The site on alginate biosynthesis protein AlgF posed a mixed chemical problem. Its loops carried several lysines and arginines around a lone aspartate, with prolines and small apolar residues between them, while the neighboring strands offered aromatic and polar side chains. A binder therefore had to satisfy charge, hydrogen bonding and apolar contact within one surface. The binder studied here was an antibody Fv, its two chains written VH and VL, and substitutions were tried in turn on the best design so far, called the template. All structures and outcomes described here were computed by models; none was measured in an experiment.

Target sequence (possibly one domain of the protein): MWKTVIEQLLKLSLLVSVCIGVQINAASAGSNDTRISLRHPALSALGFAQLNVTLNPALAPGETLEVYSNGQLAAGVKTAGFGIKRAAFHIWLVDDGAVEVRILDASGNTVATKASKIPSDAPRGKSLPPLKQTADRPSVSLLRARKNKVMFRLQHGLAPGRTGYVDLKGDSGSLTLKAKPYLYKKANITFYLDRDPGNLKLASTRSE

Starting Fv, VH then VL: VH: EVQLVESGGVLVKPGGSLKLSCAASGFTFSEYFMSWVRQTPEKRLEWVATISRRGTLLYYTDDVKGRFTVSRDNARNNLFLQMSHLRSEDTGIYYCSRFDERSGIDFWGRGTTLTVSS VL: DIQMTQSPTSLSVSVGETVTITCRISENVFVGVAWYQQKEGKSPQLLVYAEDYLADGVPSRFSGSGSGTQYSLKINSLQSEDFGNYYCQHVYNFPLTFGGGTKVEIK

Computed backbone of the complex, before any changes:
């Protein structure tokens, strides 16, 4: 009696896992390396890298894409009204630290992670470079926000422990970038979207 | 304290080969990228090559690719530049230099003079 | 490749004058510009890195500035030991190209 019930539950669990139930729990338990593709980055002699991230499936609205360097968050991005298929970041390389990309679900659980293939012998410093800080709040020039692409130039002077935010808003969606000191201070940041972002404009910048 | 001493610069005929050496002291050699920079008779500075800490990344200016090879011996604190198919425009003072990823070339050697002439 | 155009090629100046040397760059190198001084008969020495940080032991009469594609080295109240050649270099991406140099000589 109970052996047959267990077999039926195993068959149902397999079907439910494929279709519905276990996917919720299984997605949170393991990293999904196939969702995140990282190309070999362009390396600066100054010890930063342009990291190119491809996501399949795309980052969904409510999910967060995070980039880490040396175990420290460099950038985070979240959207509403559209998804992200590709992203490009410039990040400082420090010490022997790894570069890693994570996707978090709406509850903040890591559902995918991927380490970068940056050569260990690449240019990098022992610590973040000293920065002249005139203002820590990000300054942004929006270069493009149409035809499935958002590109802006970011400048920041964030000291260790500080966080900057860039909010873009429009009629059909929004994008929020979280910036940390490990994000390169003067960089073009590019997102390729799964649909036209509409009339996105810079809504605010702030720091805390 | 930091010292970089080049050697091996001589007169060589065009098409010839030569190996330059640089002895480093006063710092942990294996923790730095190292570069070769040359100065022409007209006093222009030309970056030639850079080698990573462990020697796994090698960078060259275009006009020396295929002719020059940079290498290092971290056990003996030596940097090398193997040159072949030398041309008259390779004439100059060759500086061994220490490269820092945050600032650039923070120390220069004494230089060794290469003359490529018939 | 990033092109570096340094001007002027030479300066003839007196002690106490203020000198400005300019380096124009074909691409935005952000803060990847260094400046070097070479005194007669000696090797180059780092003066300024990351556009406006002074190297250790460099007198405060030297200053760097600039942004985007234009960078400058300024010598306030030039001293007799400041005569020589000055070079800019980008250290952003390989290849690491130098400017053509500026000779600063006594008037």
């Amino acid at each position: 009696m109970w052996k047959t019930v267990i077999e039926q539950l195993l068959k149902l669990s397999l079907l439910v896992s494929v279709c519905i139930g276990v996917q919720i729990n299984a997605a949170s338990a393991g990293s999904n390396d196939t969702r995140i593709s990282l190309r070999h980055p362009a390396l600066s002699a100054l010890g930063f890298a342009q990291l190119n991230v491809t996501l399949n499936p795309a980052l969904a609205p409510g999910e967060t894409l995070e980039v880490y360097s040396n175990g420290q968050l460099a950038a985070g991005v979240k959207t509403a009204g559209f998804g992200i298929k590709r992203a490009a970041f410039h990040i400082w390389l420090v010490d022997d630290g790894a570069v890693e990309v994570r996707i978090l679900d709406a509850s903040g659980n890591t559902v995918a992670t991927k380490a970068s293939k940056i050569p260990s012998d690449a240019p990098r410093g022992k610590s973040l470079p000293p920065l002249k800080q005139t203002a820590d709040r990000p300054s942004v020039s929006l270069l493009r926000a149409r035809k499935n692409k958002v590109m802006f130039r970011l400048q920041h002077g964030l000291a260790p422990g500080r966080t900057g935010y860039v909010d873009l808003k429009g009629d059909s969606g929004s994008l929020t970038l979280k910036a940390k000191p490990y994000l390169y201070k003067k960089a073009n940041i590019t997102f390729y979207l799964d649909r036209d972002p509409g009339n996105l404009k810079l809504a605010s910048t702030r720091s805390e | 304290e930091v010292q970089l001493v080049e050697s091996g610069g001589v007169l060589v005929k065009p098409g010839g080969s030569l190996k330059l050496s640089c002895a480093a002291s006063g710092f942990t050699f294996s923790e730095y990228f190292m570069s070769w920079v040359r100065q022409t008779p007209e006093k222009r500075l030309e970056w030639v090559a850079t080698i990573s800490r462990r020697g796994t990344l090698l960078y060259y200016t275009d006009d020396v690719k295929g002719r020059f090879t940079v290498s290092r011996d971290n056990a003996r604190n030596n940097l090398f530049l193997q040159m072949s198919h030398l041309r008259s425009e390779d004439t100059g003072i060759y500086y061994c230099s220490r490269f820092d990823e945050r600032s650039g070339i923070d120390f220069w050697g004494r230089g060794t003079t290469l003359t490529v002439s018939s | 490749d990033i092109q570096m155009t340094q001007s002027p090629t030479s300066l003839s100046v007196s002690v106490g004058e203020t000198v400005t040397i300019t380096c124009r760059i074909s691409e935005n190198v952000f803060v990847g510009v260094a400046w070097y001084q070479q005194k007669e008969g000696k090797s180059p020495q780092l003066l300024v890195y990351a556009e406006d940080y002074l190297a250790d032991g460099v007198p405060s009469r030297f200053s760097g500035s600039g942004s985007g594609t234009q960078y400058s080295l300024k010598i306030n109240s030039l001293q007799s030991e400041d005569f020589g050649n000055y070079y800019c270099q980008h250290v952003y991406n390989f290849p690491l190209t130098f400017g053509g140099g500026t000779k600063v000589e006594i008037k």

Residues were numbered sequentially along each chain. In the starting model, VH residues 52 to 56 formed hydrogen bonds around target Asp121, VH Phe33 and Leu57 lay against Ala122, and VH Arg102 reached the loop at Ser127 and Pro129. VL Asp52 and Tyr53 met Lys132, while VL Val91, Tyr92 and Phe94 covered the apolar stretch from Ala45 to Phe48.

### Trial 1: VH R102D

The substitution R102D replaced a long basic side chain in CDR-H3 with a short acidic one. In the template, VH Arg102 hydrogen-bonded through its side chain to the backbone of target Ser127 and rested on Pro129. The predicted effect on affinity was detrimental, and the template was unchanged. Asp102 kept the Pro129 contact but lost the hydrogen bond, probably because its side chain was too short. The pose also shifted, so the change was not purely local.

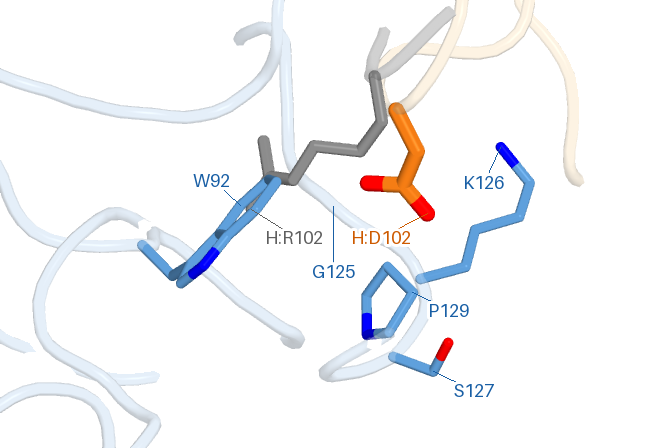
VH R102D near target Trp92, Gly125, Lys126, Ser127 and Pro129, with the old side chain in gray, the new one in orange and target residues in blue. Dashes in these pictures mark polar contacts in a single prediction; the description keeps to bonds found in a majority of the models.

### Trial 2: VH S52H with VL V31L

This mutant combined S52H in CDR-H2 with V31L in CDR-L1. VH Ser52 had hydrogen-bonded to target Asp121 and lain against it; VL Val31 had made only slight contact with Leu46, Tyr184, Lys185 and Lys186. Once both substitutions were introduced, the binder became a much weaker one by prediction, and the template stood. Neither new residue was placed reliably by the model, so the contacts could not explain the loss or divide it between the two changes.

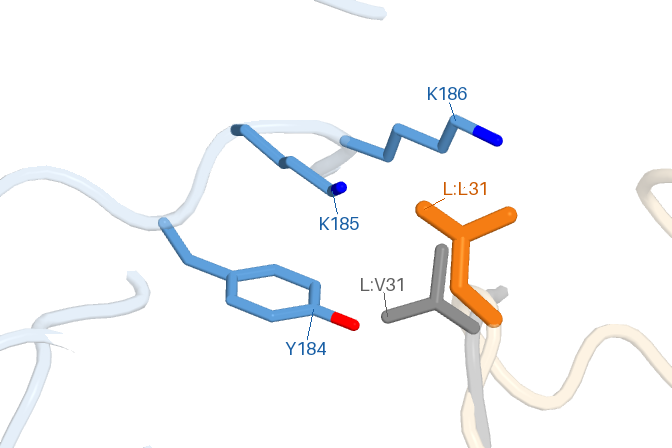
VL V31L laid onto the earlier design's pose, near target Tyr184, Lys185 and Lys186.

### Trial 3: VH S52T

S52T was tested alone, adding a methyl group at the position where VH Ser52 held target Asp121. The mutant was scored, and the computed verdict was detrimental; the template was retained. Thr52 kept its hydrogen bond to Asp121 but lost the closer side-chain contact, and the pose shifted, costing VH Phe33 its contact with Ala122. The added bulk may have fitted poorly against the aspartate.

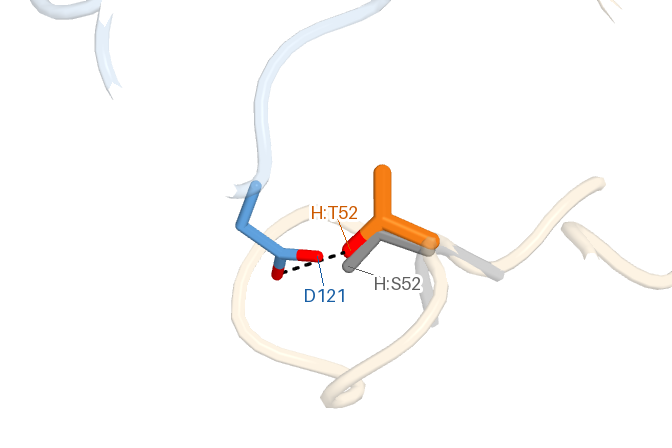
VH S52T beside target Asp121.

### Trial 4: VH L57I

L57I exchanged one branched apolar side chain for another of the same size in CDR-H2. VH Leu57 had rested on target Ala122. The predicted annotation was affinity-neutral, and the template was not replaced. Ile57 still covered Ala122 and also touched Asp121. Similar size and polarity would account for the small effect.

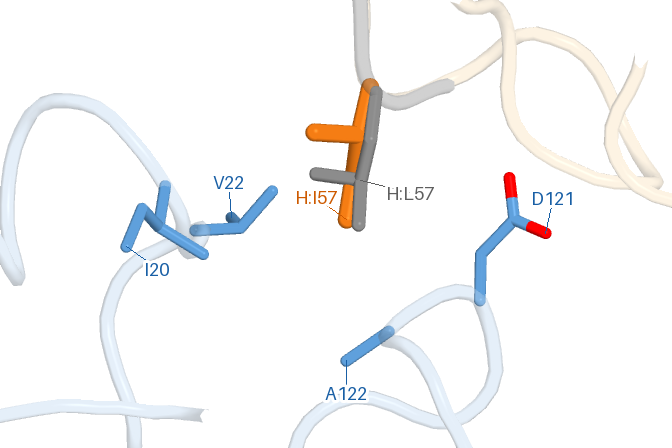
VH L57I near target Ile20, Val22, Asp121 and Ala122.

### Trial 5: VH G55N

G55N gave a side chain to a CDR-H2 glycine whose backbone had hydrogen-bonded to target Asp121. No effect on affinity was predicted, and the template remained in place. Asn55 made only marginal contact with Asp121, and the backbone hydrogen bond was no longer seen. Neighboring VH residues also bonded to Asp121, which may have made this one bond dispensable.

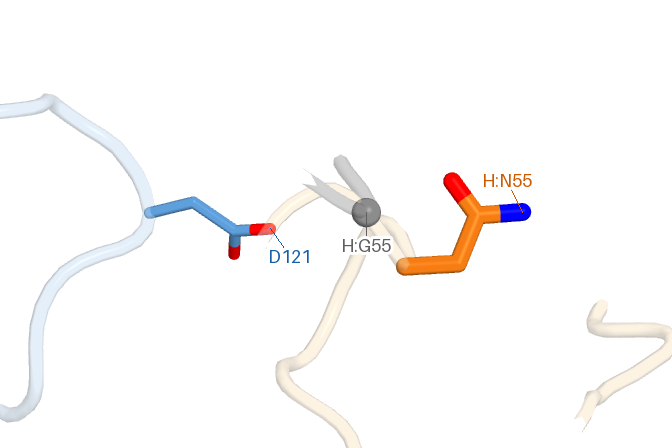
VH G55N beside target Asp121.

### Trial 6: VH R102Y with VL G32S

This mutant joined R102Y in CDR-H3 to G32S in CDR-L1. VH Arg102 still bonded to the backbone of target Ser127 and rested on Pro129, whereas VL Gly32 only grazed Leu46. With R102Y/G32S introduced, the binder became a tighter one by prediction, and the mutant was the new template. Tyr102 kept both earlier contacts and added Trp92 and Gly125; Ser32 made slight contact with Leu46, Phe48 and Tyr184. The broad aromatic ring at 102 probably suited the Trp92 and Pro129 surface, although G32S was not tested separately.

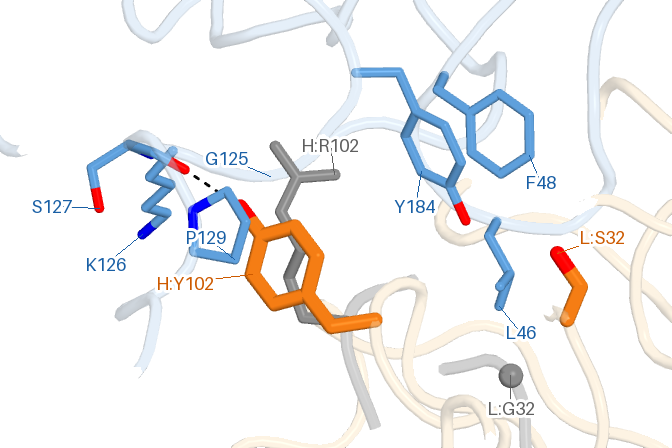
VH R102Y and VL G32S near target Leu46, Phe48, Gly125, Lys126, Ser127, Pro129 and Tyr184.

### Trial 7: VL L96E

L96E placed an acidic side chain in CDR-L3, where VL Leu96 had lightly touched target Ala45. The mutant was scored with a predicted verdict of detrimental, leaving the template as it was. Glu96 made the same light contact with Ala45. A charge beside this small apolar residue was a likely penalty, since it gained no ionic partner there.

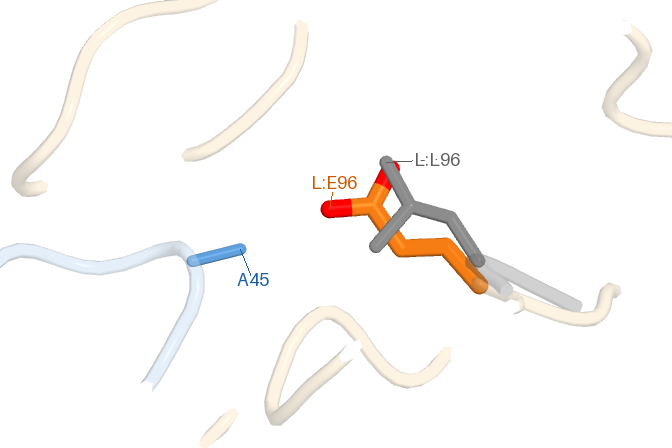
VL L96E beside target Ala45.

### Trial 8: VL Y92F

Y92F removed only a hydroxyl group from CDR-L3. VL Tyr92 had lain against target Ser44 and Phe48, with backbone hydrogen bonds to Ser44 and Ala45. The annotation was affinity-enhancing by prediction, and Y92F was carried forward. Phe92 kept the side-chain contacts and the backbone pairing with Ala45, lost the bond to Ser44, and gained contact with Ala49. A fully apolar ring may have suited Phe48 and Ala49 better, although the pose also shifted.

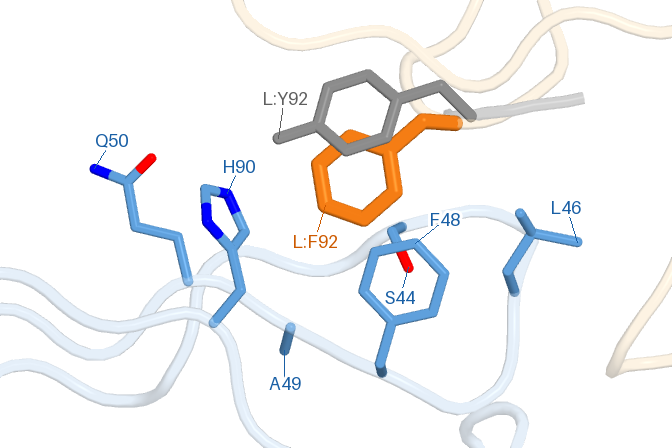
VL Y92F near target Ser44, Leu46, Phe48, Ala49, Gln50 and His90.

### Trial 9: VH F99M/Y102E with VL Y53D

Three substitutions were made together: F99M and Y102E in CDR-H3, and Y53D in CDR-L2. VH Phe99 had covered target Ala45 and Leu46; VH Tyr102 had lain on Trp92 and Pro129 and bonded to the backbone of Ser127; VL Tyr53 had rested on Lys132 and Lys186. The predicted effect on affinity was beneficial, and the triple mutant became the template. Met99 kept only a slight contact with Ala45. Glu102 stayed on Trp92 and Pro129 and formed a salt bridge with Lys185, while Asp53 formed salt bridges with Lys185 and Lys186. The new acids probably complemented these lysines, but the three contributions were not separated.

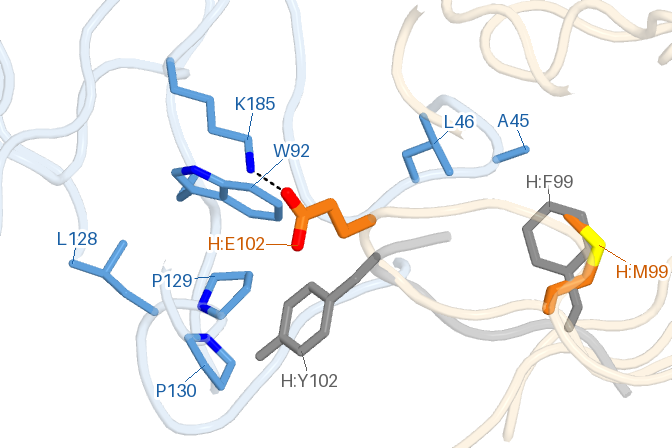
VH F99M/Y102E near target Ala45, Leu46, Trp92, Leu128, Pro129, Pro130 and Lys185.

### Trial 10: VH E31K/T56S with VL F92Y

This mutant combined E31K in CDR-H1, T56S in CDR-H2 and F92Y in CDR-L3. VH Glu31 had formed a salt bridge with target Lys126, VH Thr56 had bonded to Asp121 through backbone and side chain, and VL Phe92 had covered Ser44, Phe48 and Ala49. Once the three were introduced, the binder became a weaker one by prediction, and the template was kept. Lys31 had no stable target contact, Ser56 preserved the Asp121 bonds, and Tyr92 retained only its backbone pairing with Ala45. Like charge between Lys31 and Lys126 may have contributed, but the loss could not be assigned to one change.

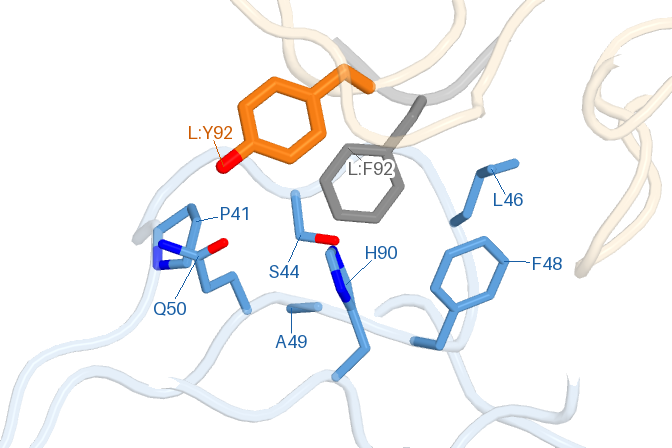
VL F92Y near target Pro41, Ser44, Leu46, Phe48, Ala49, Gln50 and His90.

### Trial 11: VH Y59R with VL F30L/A50V

Y59R in CDR-H2 was combined with F30L in CDR-L1 and A50V in CDR-L2. VH Tyr59 had touched target Leu43 only slightly. VL Phe30 had lain across Phe48, His90, Tyr184 and Asn188, and VL Ala50 had met Lys186 through a backbone hydrogen bond and side-chain contact. The mutant was scored, and the predicted verdict was strongly detrimental; the template stayed. None of the three new residues was positioned with confidence, so the cause remained open.

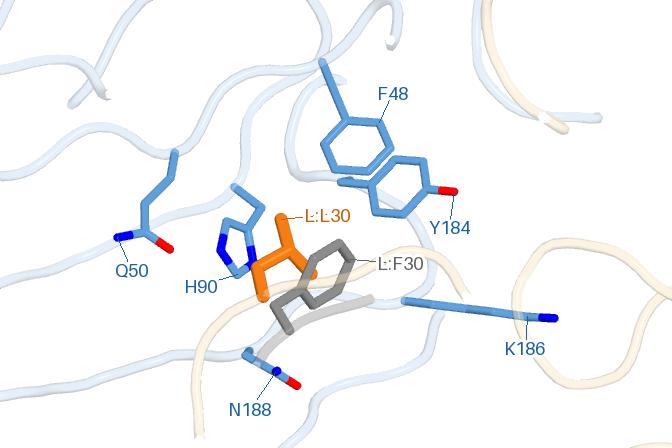
VL F30L near target Phe48, Gln50, His90, Tyr184, Lys186 and Asn188.

### Trial 12: VL F92Y

F92Y was tested alone, restoring the hydroxyl group at the position where VL Phe92 covered target Ser44, Phe48 and Ala49. The predicted annotation was strongly affinity-reducing, and Phe92 was retained. Tyr92 kept the backbone pairing with Ala45 but none of those side-chain contacts, and the pose shifted. The added polar group probably disfavored the apolar contact.

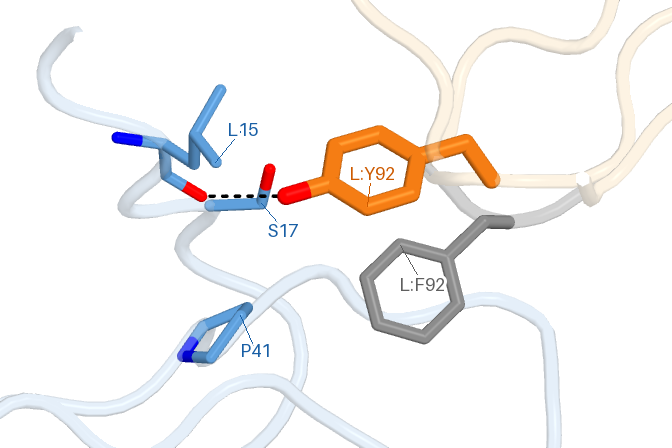
VL F92Y near target Leu15, Ser17 and Pro41.

### Trial 13: VL F30W/L96F

This mutant enlarged two VL side chains, with F30W in CDR-L1 and L96F in CDR-L3. Phe30 had contacted target Phe48, His90, Tyr184 and Asn188; Leu96 had rested on Ala45. The predicted effect on affinity was strongly detrimental, and the template was not replaced. Trp30 met Gln50, His90 and Asn188 but lost Phe48 and Tyr184, while Phe96 stayed on Ala45. The larger ring at 30 may have fitted less well, though the two changes were not separated.

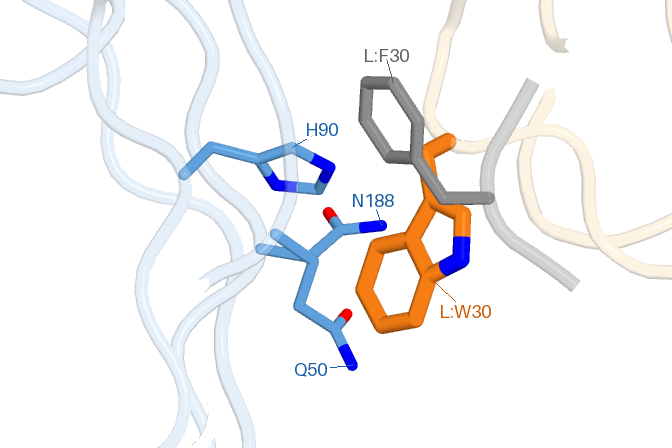
VL F30W near target Gln50, His90 and Asn188.

### Trial 14: VH R53K/E101Y with VL V33F

R53K in CDR-H2, E101Y in CDR-H3 and V33F in CDR-L1 were introduced together. VH Arg53 had bonded to target Asp121 and to the backbones of Ser120 and Ala122, close to the like charge of Arg124. VH Glu101 had paired with the Gly47 backbone and bonded to the backbone of Gly125; VL Val33 had no stable target contact. With the three introduced, the binder became neither tighter nor weaker by prediction, and the template was unchanged. Lys53 kept the Asp121 bond and reached the backbone of Arg124, Tyr101 spread over Trp92, Arg124 and Pro129, and Phe33 remained without contact. Gains at 101 may have offset losses at 53.

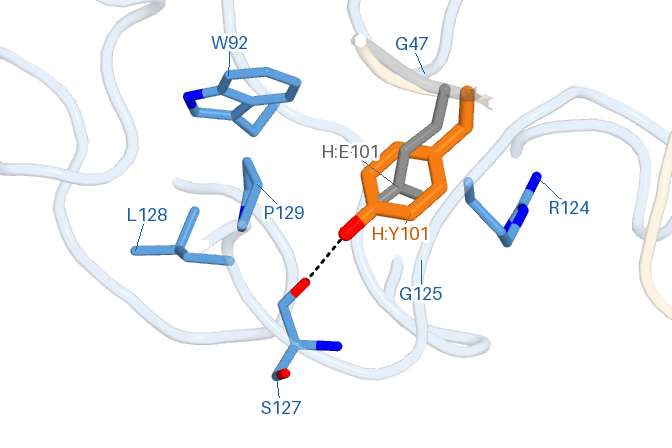
VH E101Y near target Gly47, Trp92, Arg124, Gly125, Ser127, Leu128 and Pro129.

### Trial 15: VH L57T with VL F30I

L57T in CDR-H2 was paired with F30I in CDR-L1. VH Leu57 had rested on target Leu43, and VL Phe30 had covered Phe48, His90, Tyr184 and Asn188. The mutant was scored, with a predicted verdict of detrimental, and the template was kept. Thr57 still touched Leu43, but Ile30 contacted only Gln50 and His90. Loss of the aromatic ring was a plausible cause, although L57T could not be excluded.

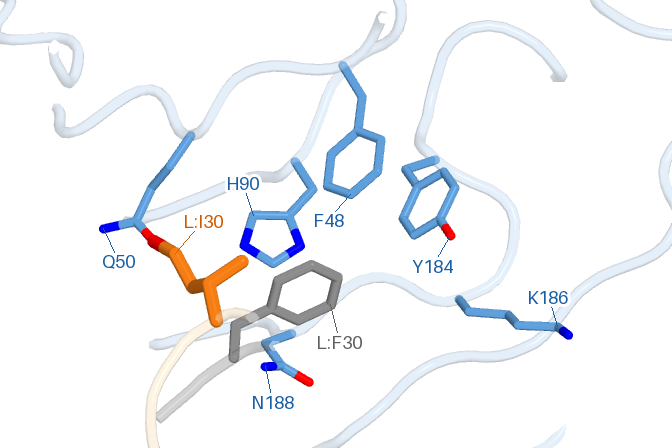
VL F30I near target Phe48, Gln50, His90, Tyr184, Lys186 and Asn188.

### Overall best design

The best design was the triple mutant of Trial 9. Relative to the starting Fv it carried VH F99M/R102E and VL G32S/Y53D/Y92F, and its predicted affinity was far better.

Best Fv, VH then VL: VH: EVQLVESGGVLVKPGGSLKLSCAASGFTFSEYFMSWVRQTPEKRLEWVATISRRGTLLYYTDDVKGRFTVSRDNARNNLFLQMSHLRSEDTGIYYCSRMDEESGIDFWGRGTTLTVSS VL: DIQMTQSPTSLSVSVGETVTITCRISENVFVSVAWYQQKEGKSPQLLVYAEDDLADGVPSRFSGSGSGTQYSLKINSLQSEDFGNYYCQHVFNFPLTFGGGTKVEIK

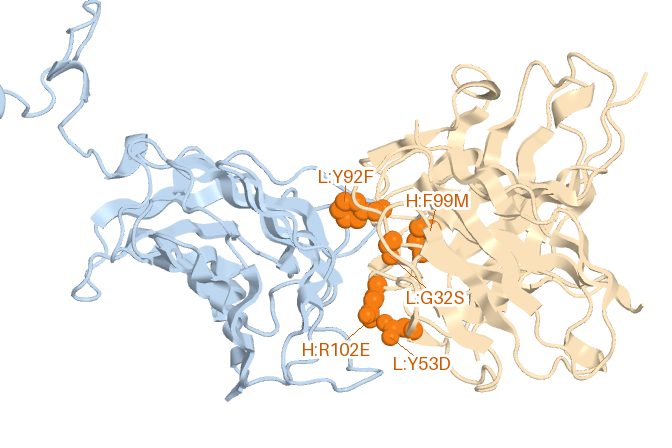
The complete final complex, with the target in pale blue, the binder in pale orange and the side chains that differ from the start as orange spheres.

### What this target wanted from a binder

The predictions favored a compact, polar CDR-H2 around target Asp121. Small Ser52 was preferred to Thr, and His also failed, though alongside another change. Asn was tolerated at VH 55, as was Ile at VH 57.

The clearest single-residue lesson concerned VL 92. Phe was favored over Tyr there when the exchange was tested alone in either direction, which supported an apolar aromatic side chain against Phe48 and Ala49. Phe also appeared best at VL 30, where Leu, Trp and Ile all accompanied predicted losses, but always with other substitutions. At VL 96, the predictions favored Leu and advised against an acid; Phe was tested only in combination.

Around the target's lysines, acidic side chains were favored where they could reach a partner: VH Glu102 and VL Asp53 toward Lys185 and Lys186, and VH Glu31 toward Lys126. These roles were inferred from combined mutants. Reach seemed to matter, since Asp at VH 102 did poorly in the starting design, where it formed no salt bridge. The predictions therefore advised against acids without a basic partner, bulk beside Asp121 and added polarity at VL 92.